Designing an antibody Fv against a DUF5626 family protein

The target is a DUF5626 family protein, or possibly one domain of it: MNYTTGSTMYLPYGSYTRKVTGTSIAVSMGFTAKTYVSKNTANTKITSATNPWGQAWLGSLDTPTLSRPSKKSAKVTSQFTNNVASTTVWVKGTIVENHKLVTTYFL

The starting heavy and light chains, each numbered sequentially: VH: EVQLVESGGGLVQPGGSLRLSCAASGFTSKDGQMHWVRQAPGKGLEWVASIDLGDGKTYYADSVKGRFTISADTSKNTAYLQMNSLRAEDTAVYYCARTDDDEGIGLAYWGQGTLVTVSS VL: DIQMTQSPSSLSASVGDRVTITCRASQSIYNELAWYQQKPGKAPKLLIYSASTLQSGVPSRFSGSRSGTDFTLTISSLQPEDFATYYCQQYYDTLYTFGQGTKVEIK

Predicted complex (target, then binder):
């Protein structure tokens, strides 16, 4: 599946609240993630994902839903429908290299 | 309801082997951490081994490294501790423990323990 | 290895007393310390993680604090169910060492 790589945020050690957002011409979607970063990388994770939201232009979105594909990732998913098609859209935040929160999306 | 149940303890002679199992239920995440912690009779807690269920990395206390192997079968929601070359000082109650999916890193869930006795 | 030294090894106290138990790390572990309670014949129970964060369902009379490499568990008003052995545990490195324990007994 093709996707876009969005922003990368640096994560200091400790707990932080971050907004994970993806935007295209037709759709914006996001959620709030709490992250915990440890020097012991086994302990680094996303501790919560909340407040899913979405906005569409010239179409509609189903209620956005959150999922946790792994302890280091969280994803908001919705169904975008317009005059032409209905397609699954999503935004995902992933902790990589212990200190980077990378946003990827398919909007 | 979250539950951890150990099994496989018993009496074994020095130099022998034993395999402990920790059956987990009620967890929604598949990538937390599973730990084995032991307690010799009348003594304190001693961490033994852990496995990160997300990437499969394993870690061992120096006292057991080379002799014990922690593993997990995620299809059965079960962790294992293979104990080889057992010594008298390995005699203990062995607990399995797990991190919470959404809380901090502490060992939030514990089994009841299984007794391993290593004696001639 | 990071060594965790608890003090005292035991103490006697009465219901209603304020009890303080300390744990010293042999090197900096930042806030990556947990406290556990264990009653005879039972598995340990998590009380506090991240040095000062109370686990869900734990009474507010328990609190934790940090000063450098010294960590303190405080029970503000000891209750009958609090007579137990208490352990600290570091999770800063991958070896997860415990302190030797502090037994709290009825005076």
């Amino acid at each position: 599946m093709n996707y876009t790589t969005g922003s990368t945020m640096y994560l200091p050690y400790g707990s932080y609240t971050r907004k994970v957002t993806g935007t295209s011409i037709a759709v914006s979607m996001g959620f709030t993630a709490k992250t915990y970063v440890s020097k012991n990388t086994a302990n680094t994770k996303i501790t919560s994902a909340t407040n899913p939201w979405g906005q569409a232009w010239l179409g509609s979105l189903d209620t956005p839903t959150l999922s946790r594909p792994s302890k280091k990732s969280a994803k908001v998913t919705s169904q975008f429908t317009n005059n032409v098609a209905s397609t699954t859209v999503w935004v995902k935040g992933t902790i990589v290299e212990n200190h980077k929160l990378v946003t990827t999306y398919f909007l | 309801e979250v539950q951890l149940v150990e099994s496989g303890g018993g009496l074994v002679q020095p130099g022998g082997s034993l395999r402990l199992s920790c059956a987990a239920s009620g967890f929604t995440s598949k990538d937390g951490q599973m730990h084995w912690v032991r307690q010799a009779p009348g003594k304190g807690l001693e961490w033994v081994a852990s496995i990160d269920l997300g990437d499969g990395k394993t870690y061992y206390a120096d006292s057991v490294k080379g002799r014990f192997t922690i593993s997990a079968d995620t299809s059965k929601n079960t962790a294992y501790l293979q104990m080889n070359s057992l010594r008298a000082e390995d005699t203990a109650v062995y607990y399995c423990a797990r991190t919470d999916d959404d809380e901090g890193i502490g060992l939030a869930y514990w089994g009841q323990g299984t007794l391993v006795t290593v004696s001639s | 290895d990071i060594q965790m030294t608890q003090s005292p090894s035991s103490l006697s106290a009465s219901v209603g007393d304020r009890v303080t138990i300390t744990c010293r790390a042999s090197q900096s572990i930042y806030n990556e310390l947990a406290w556990y309670q264990q009653k005879p014949g039972k598995a340990p129970k998590l009380l506090i993680y991240s040095a000062s964060t109370l686990q869900s369902g734990v009474p507010s009379r328990f609190s934790g604090s940090r000063s450098g490499t010294d960590f303190t568990l405080t029970i503000s008003s000891l209750q009958p169910e609090d007579f137990a052995t208490y352990y600290c545990q570091q999770y800063y490195d991958t070896l997860y060492t415990f302190g030797q324990g502090t037994k709290v007994e009825i005076k």

All structures and binding outcomes here come from prediction, and none from measurement.

Round 1. Should heavy Asp100Pro be made, recognition of the target is predicted to deteriorate. Asp100, in CDR-H3, hydrogen bonds through its backbone to target Lys45, and the variant cannot be placed reliably. Proline restricts the backbone and lacks an amide hydrogen, which may disturb this loop.

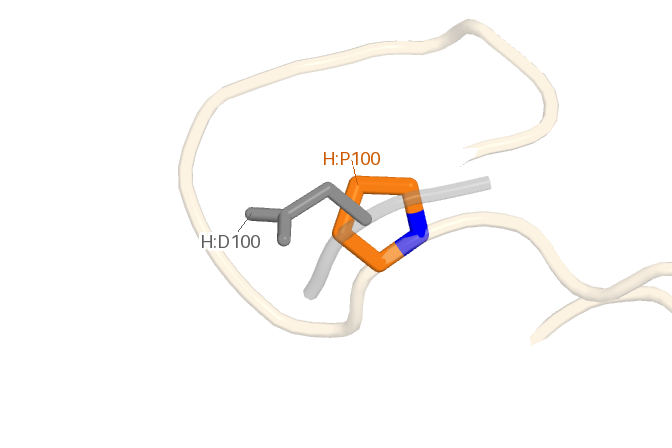
Heavy Asp100Pro, with no target residue near enough to draw; close-ups show old side chains in gray, new ones in orange and target residues in blue. Only one of the repeated predictions is pictured each time, with dashes for its possible hydrogen bonds; only those that persist from model to model count as bonds in the text.

Round 2. Predicted affinity after heavy Asp52Glu + heavy Asp100Trp is greatly reduced. Asp52, in CDR-H2, forms a salt bridge with target Lys71. Glutamate keeps the charge but reaches farther, while tryptophan adds bulk beside the backbone bond to target Lys45. No dependable binding mode emerges, and either mutation could be responsible.

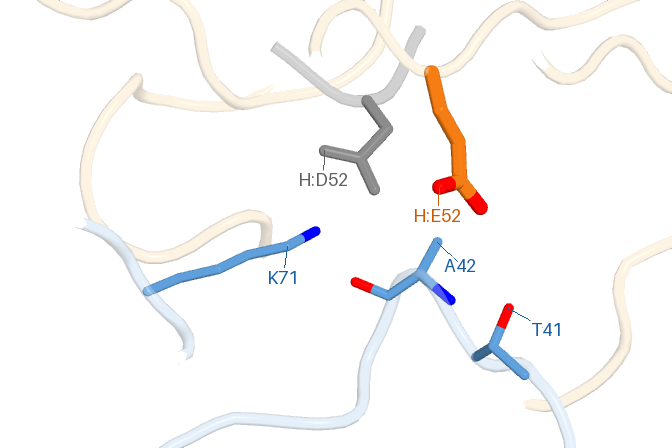
Heavy Asp52Glu with target Thr41, Ala42 and Lys71.

Round 3. The heavy Asp52Leu + heavy Ile105Leu variant's affinity is estimated to be lower than that of the current lead. Leucine cannot form the salt bridge to target Lys71. In CDR-H3, Ile105 rests against target Tyr36, Asn43 and Lys45, whereas Leu105 meets Asn40, Ala42 and Asn43 as the antibody shifts. Heavy Asp31 loses its hold on target Lys71, and new contacts elsewhere apparently fail to compensate.

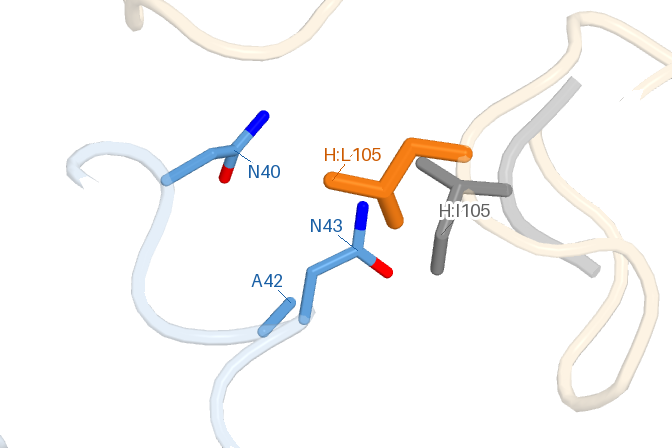
Heavy Ile105Leu with target Asn40, Ala42 and Asn43, the old binder overlaid on the new pose.

Round 4. Heavy Asp52Tyr + light Thr94Asp decreases the binder's predicted affinity. Tyrosine removes the charge paired with target Lys71, and aspartate adds one where Thr94, in CDR-L3, only grazes target Asn40. The variant's placement is uncertain. Every replacement of Asp52 fares poorly, suggesting that a short acid fits best, although none is tested alone.

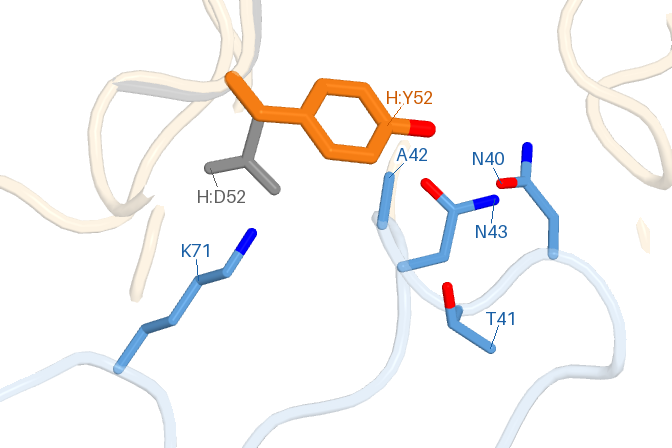
Heavy Asp52Tyr, overlaid on the earlier pose, with target Asn40, Thr41, Ala42, Asn43 and Lys71.

Round 5. With heavy Glu103Ser, recognition is expected to deteriorate. Glu103, in CDR-H3, bonds to target Lys45 through its backbone, which serine could also do, yet the model finds no reliable arrangement. The glutamate side chain may support the loop's shape or complement nearby positive charge.

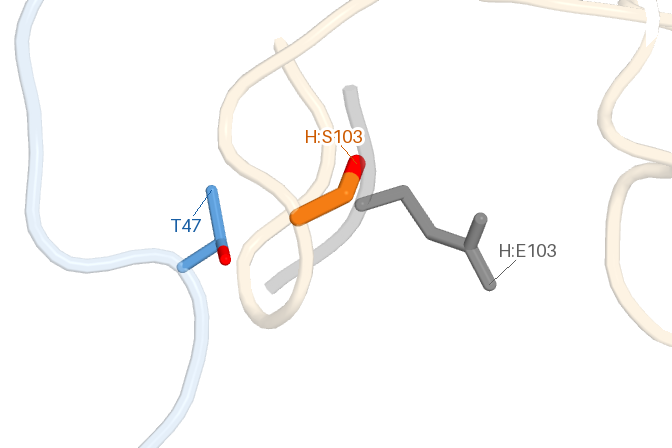
Heavy Glu103Ser with target Thr47.

Round 6. Modelled affinity after light Tyr92Leu + light Thr94Ser is reduced. In CDR-L3, leucine lies against target Lys39 as tyrosine did, and serine, like threonine, just brushes target Asn40. These unchanged contacts do not explain the loss.

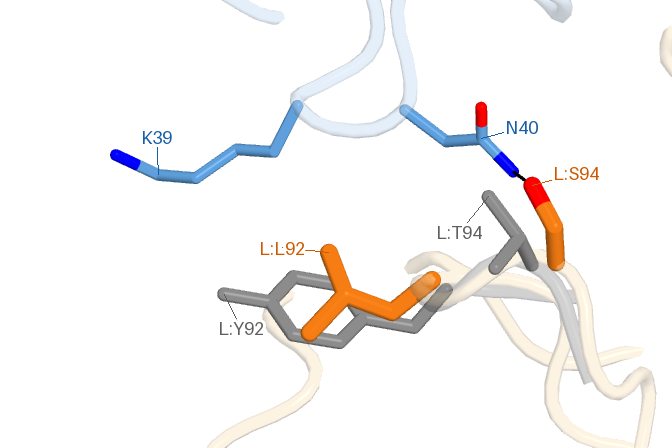
Light Tyr92Leu + light Thr94Ser with target Lys39 and Asn40.

Round 7. The heavy Thr99Asp variant's affinity is estimated to be higher than that of the current lead, which it replaces. Thr99, in CDR-H3, has no lasting contact with the target, but aspartate forms a salt bridge with target Lys45. Adding a charge partner for a lysine already held by the loop's backbone plausibly explains the gain. Nearby, light Tyr96 moves its hydrogen bond from target Asn40 to Asn43.

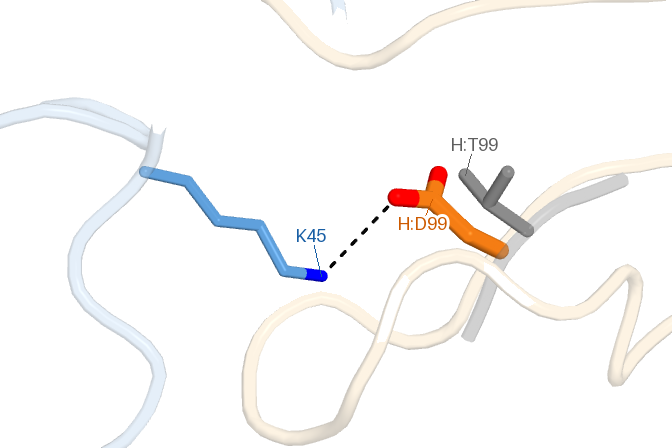
Heavy Thr99Asp with target Lys45.

Round 8. Heavy Gly104Tyr + light Thr94Ser sharply decreases computed affinity. Gly104, in CDR-H3, makes a backbone hydrogen bond to target Lys45, and tyrosine merely leans against that lysine. Heavy Asp102 loses its salt bridge to target Arg68, and heavy Gln33 its bond to target Asn43. Since Ser94 still only skims target Asn40, crowding by the ring is a plausible cause, though it is not isolated.

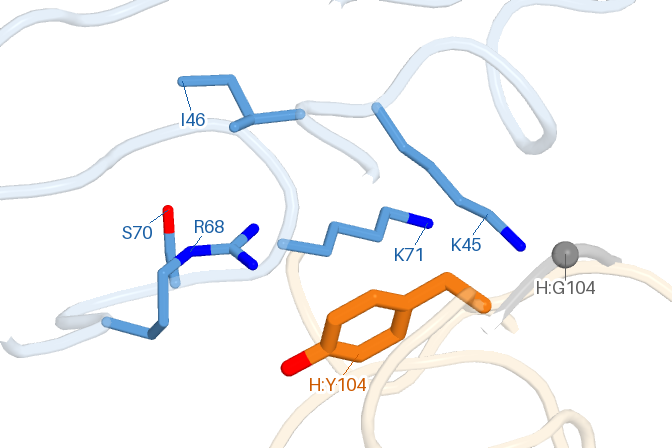
Heavy Gly104Tyr with target Lys45, Ile46, Arg68, Ser70 and Lys71, the old binder overlaid on the new pose.

Round 9. Should heavy Gln33Leu + heavy Glu103Tyr be made, recognition is predicted to deteriorate. In CDR-H1, leucine keeps glutamine's contact with target Ala42 but cannot hydrogen bond to Asn43. Tyr103 settles against target Arg68, Ser70 and Lys71, while the backbone bonds from heavy positions 100 and 103 to target Lys45 disappear. The new packing seems a poor exchange for those polar contacts.

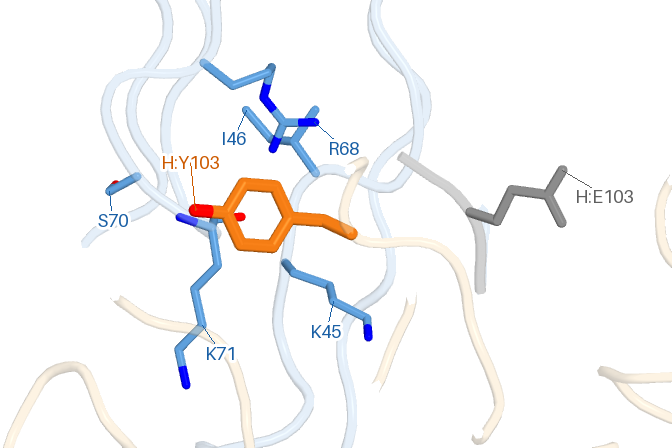
Heavy Glu103Tyr with target Lys45, Ile46, Arg68, Ser70 and Lys71, the old binder overlaid on the new pose.

Round 10. Predicted affinity after heavy Ile105Arg + light Glu32Gln is greatly reduced. Ile105 and Glu32, in CDR-L1, both lie against target Tyr36, and Glu32 hydrogen bonds to Tyr36 and Ser38. The variant has no trustworthy placement. Arginine may be repelled by target Lys45, and neutral glutamine may accept hydrogen bonds less well.

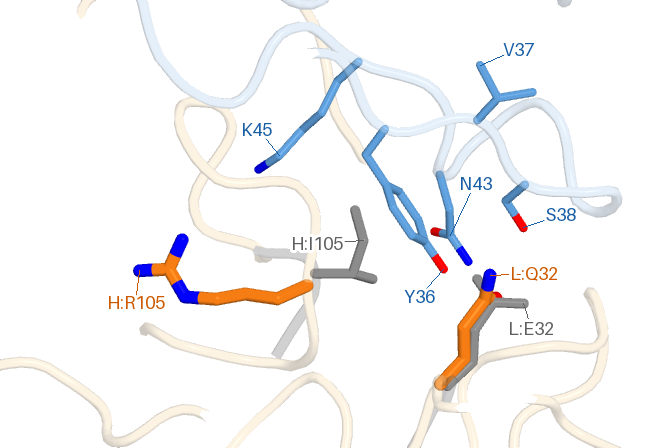
Heavy Ile105Arg + light Glu32Gln, overlaid on the earlier pose, with target Tyr36, Val37, Ser38, Asn43 and Lys45.

Round 11. The heavy Asp101Lys variant's affinity is estimated to fall below that of the current lead. Asp101, in CDR-H3, sits at the fringe of target Lys45, Ile46 and Arg68, whereas lysine reaches target Lys71. Reversing the charge among these basic residues probably costs more than the new contact supplies.

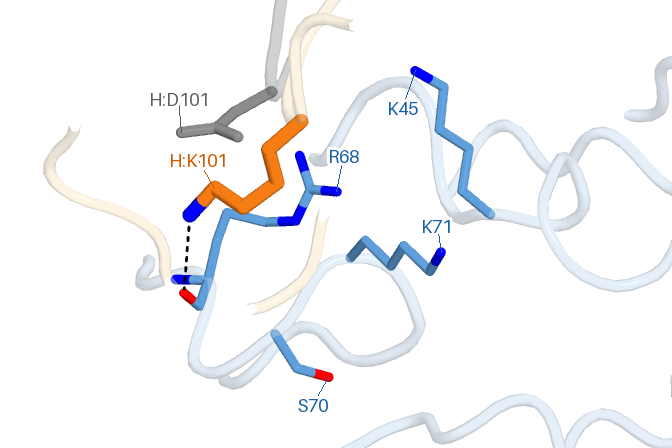
Heavy Asp101Lys with target Lys45, Arg68, Ser70 and Lys71.

Round 12. Heavy Asp99Pro + heavy Ile105Pro leaves predicted affinity about the same, and the current lead stays. Pro99 gives up the salt bridge to target Lys45, while Pro105 retains contact with target Tyr36 and Asn43 but not Lys45. Loop stiffening, or the new contact between light Tyr30 and target Lys39, may compensate. The salt bridge thus appears useful but replaceable.

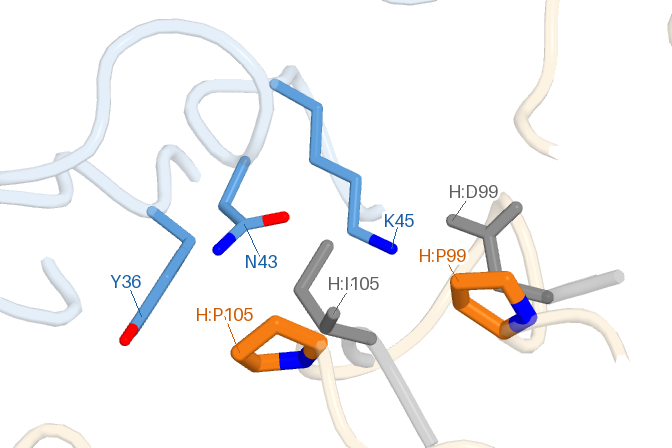
Heavy Asp99Pro + heavy Ile105Pro with target Tyr36, Asn43 and Lys45.

Round 13. With heavy Glu103Thr + light Glu32Asp, recognition is expected to deteriorate severely. The model cannot settle on a binding mode. Threonine removes the acid where CDR-H3 bonds to target Lys45, and aspartate may be too short to reach target Tyr36 and Ser38. Their separate effects are unknown.

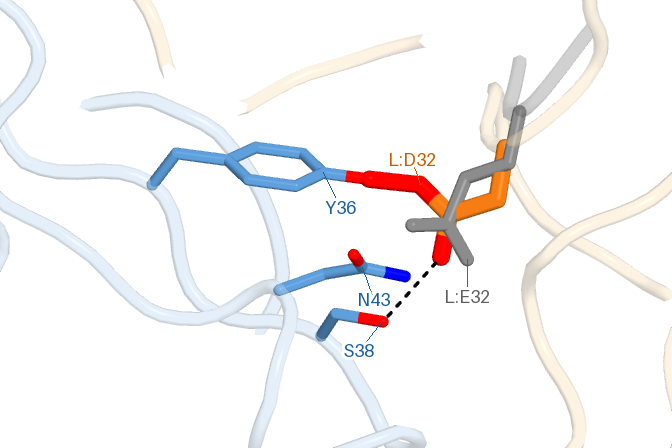
Light Glu32Asp with target Tyr36, Ser38 and Asn43.

Round 14. Modelled affinity after heavy Asp102Asn is essentially unchanged, so the current lead is kept. The salt bridge from this CDR-H3 position to target Arg68 becomes a hydrogen bond, suggesting that a neutral polar partner is enough.

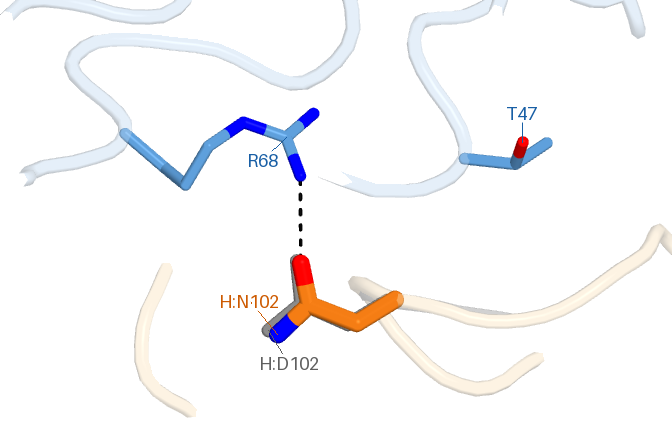
Heavy Asp102Asn with target Thr47 and Arg68.

Round 15. The heavy Ser29Thr + heavy Asp102Asn variant's affinity is estimated to exceed that of the current lead, and both mutations are carried forward. In CDR-H1, Ser29 hardly reaches target Lys71, while threonine, with its extra methyl group, sits against target Ser70. Asn102 again bonds to target Arg68, now joined by the backbone of heavy Asp101. Because Asp102Asn alone changes little, Thr29 probably supplies the gain, possibly in concert with it.

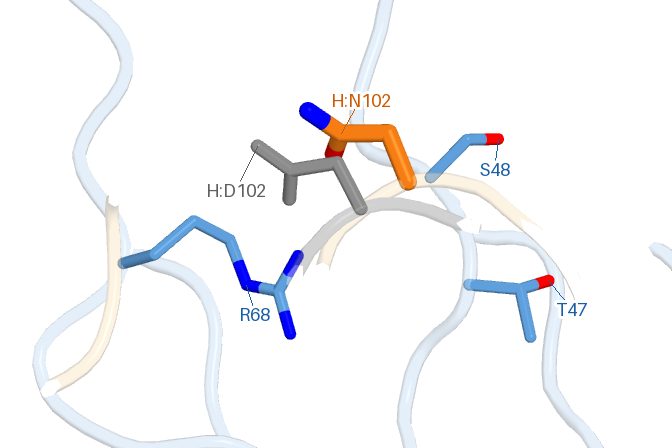
Heavy Asp102Asn with target Thr47, Ser48 and Arg68.

Round 16. Heavy Asp100Lys + light Tyr91Met decreases the binder's predicted affinity. Met91, in CDR-L3, keeps tyrosine's backbone bond to target Asn43 and adds one to Asn40. Lys100, however, loses the backbone bond to target Lys45, and the salt bridge from heavy Asp99 also breaks. Like charges may push the loop away, although the mutations are not tested separately.

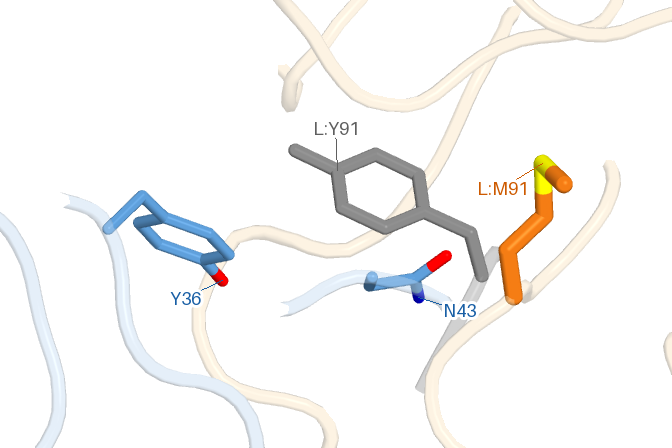
Light Tyr91Met with target Tyr36 and Asn43.

Round 17. Should heavy Asp31Asn + light Asp93Glu be made, recognition is predicted to deteriorate greatly. In CDR-H1, Asn31 still touches target Ser70 and bonds to the backbone of Lys71, but no longer nestles against that lysine. Glu93, in CDR-L3, remains marginal to target Asn40. The contact from heavy Thr29 to target Ser70 and the bond from light Tyr96 to target Asn43 also vanish. Losing an acid beside Lys71 may contribute, but the contacts only partly explain so large a drop.

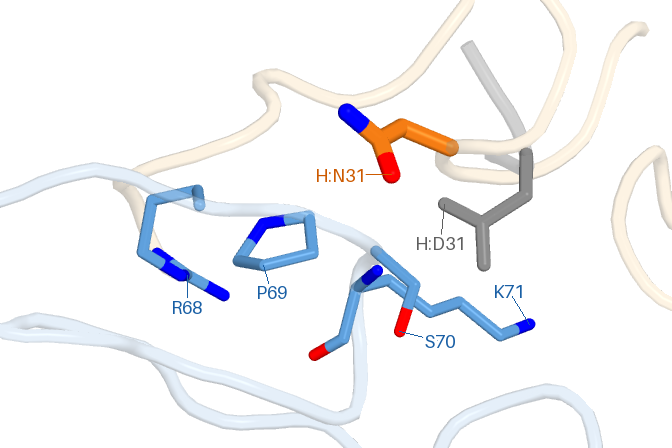
Heavy Asp31Asn with target Arg68, Pro69, Ser70 and Lys71.

Round 18. Predicted affinity after heavy Leu53Pro + light Leu95Gly is improved, and the variant becomes the current lead. Neither position, in CDR-H2 and CDR-L3 respectively, contacts the target steadily before or after. Light Tyr96 and the backbone of light Asp93 gain hydrogen bonds to target Asn40, while heavy Gly104 loses its bond to target Lys45. The benefit is presumably indirect, through loop shape, and cannot be assigned to either mutation.

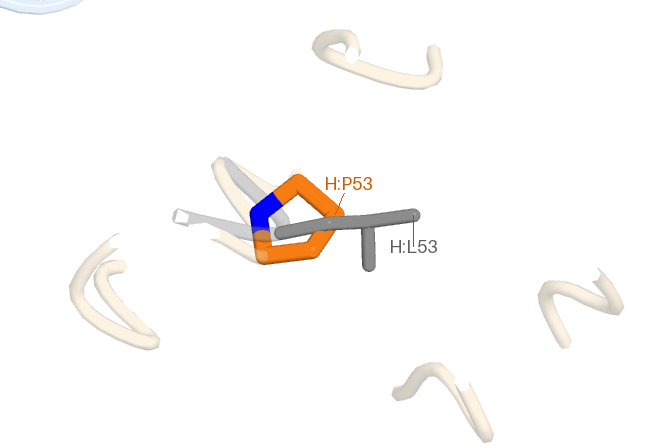
Heavy Leu53Pro, with no target residue near enough to draw.

The best design carries heavy Ser29Thr + Leu53Pro + Thr99Asp + Asp102Asn and light Leu95Gly. Its interface is modelled with confidence, and it is predicted to bind far better than the start.

Its sequence is: VH: EVQLVESGGGLVQPGGSLRLSCAASGFTTKDGQMHWVRQAPGKGLEWVASIDPGDGKTYYADSVKGRFTISADTSKNTAYLQMNSLRAEDTAVYYCARDDDNEGIGLAYWGQGTLVTVSS VL: DIQMTQSPSSLSASVGDRVTITCRASQSIYNELAWYQQKPGKAPKLLIYSASTLQSGVPSRFSGSRSGTDFTLTISSLQPEDFATYYCQQYYDTGYTFGQGTKVEIK

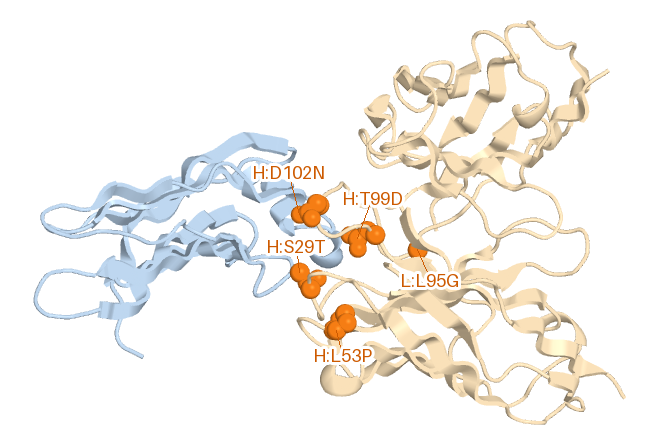
The final complex, with the target in pale blue, the binder in pale orange and side chains that differ from the start as orange spheres.

For this target, the predictions favor acidic and polar side chains facing Lys45, Arg68 and Lys71. Target Lys45 takes a salt bridge from heavy Asp99 and backbone bonds from heavy Asp100 and Glu103. Target Lys71 suits the short acids heavy Asp31 and Asp52, with heavy Thr29 against neighboring Ser70. Target Arg68, also held by the backbone of heavy Asp101, accepts aspartate or asparagine at heavy 102.

Around target Tyr36, the predictions favor a compact nonpolar residue at heavy 105 and glutamate at light 32, which also reaches target Ser38. Target Asn40 and Asn43 take hydrogen bonds from heavy Gln33, light Tyr96 and the CDR-L3 backbone, whose fit may benefit from the pairing of heavy Pro53 and light Gly95.

The predictions disfavor positive charges in CDR-H3, bulk at heavy 104, and replacing heavy Asp52, Asp100, Glu103 or light Glu32. Much of this evidence comes from paired mutations, so it is firmest for heavy positions 99 to 103, each of which is tested alone.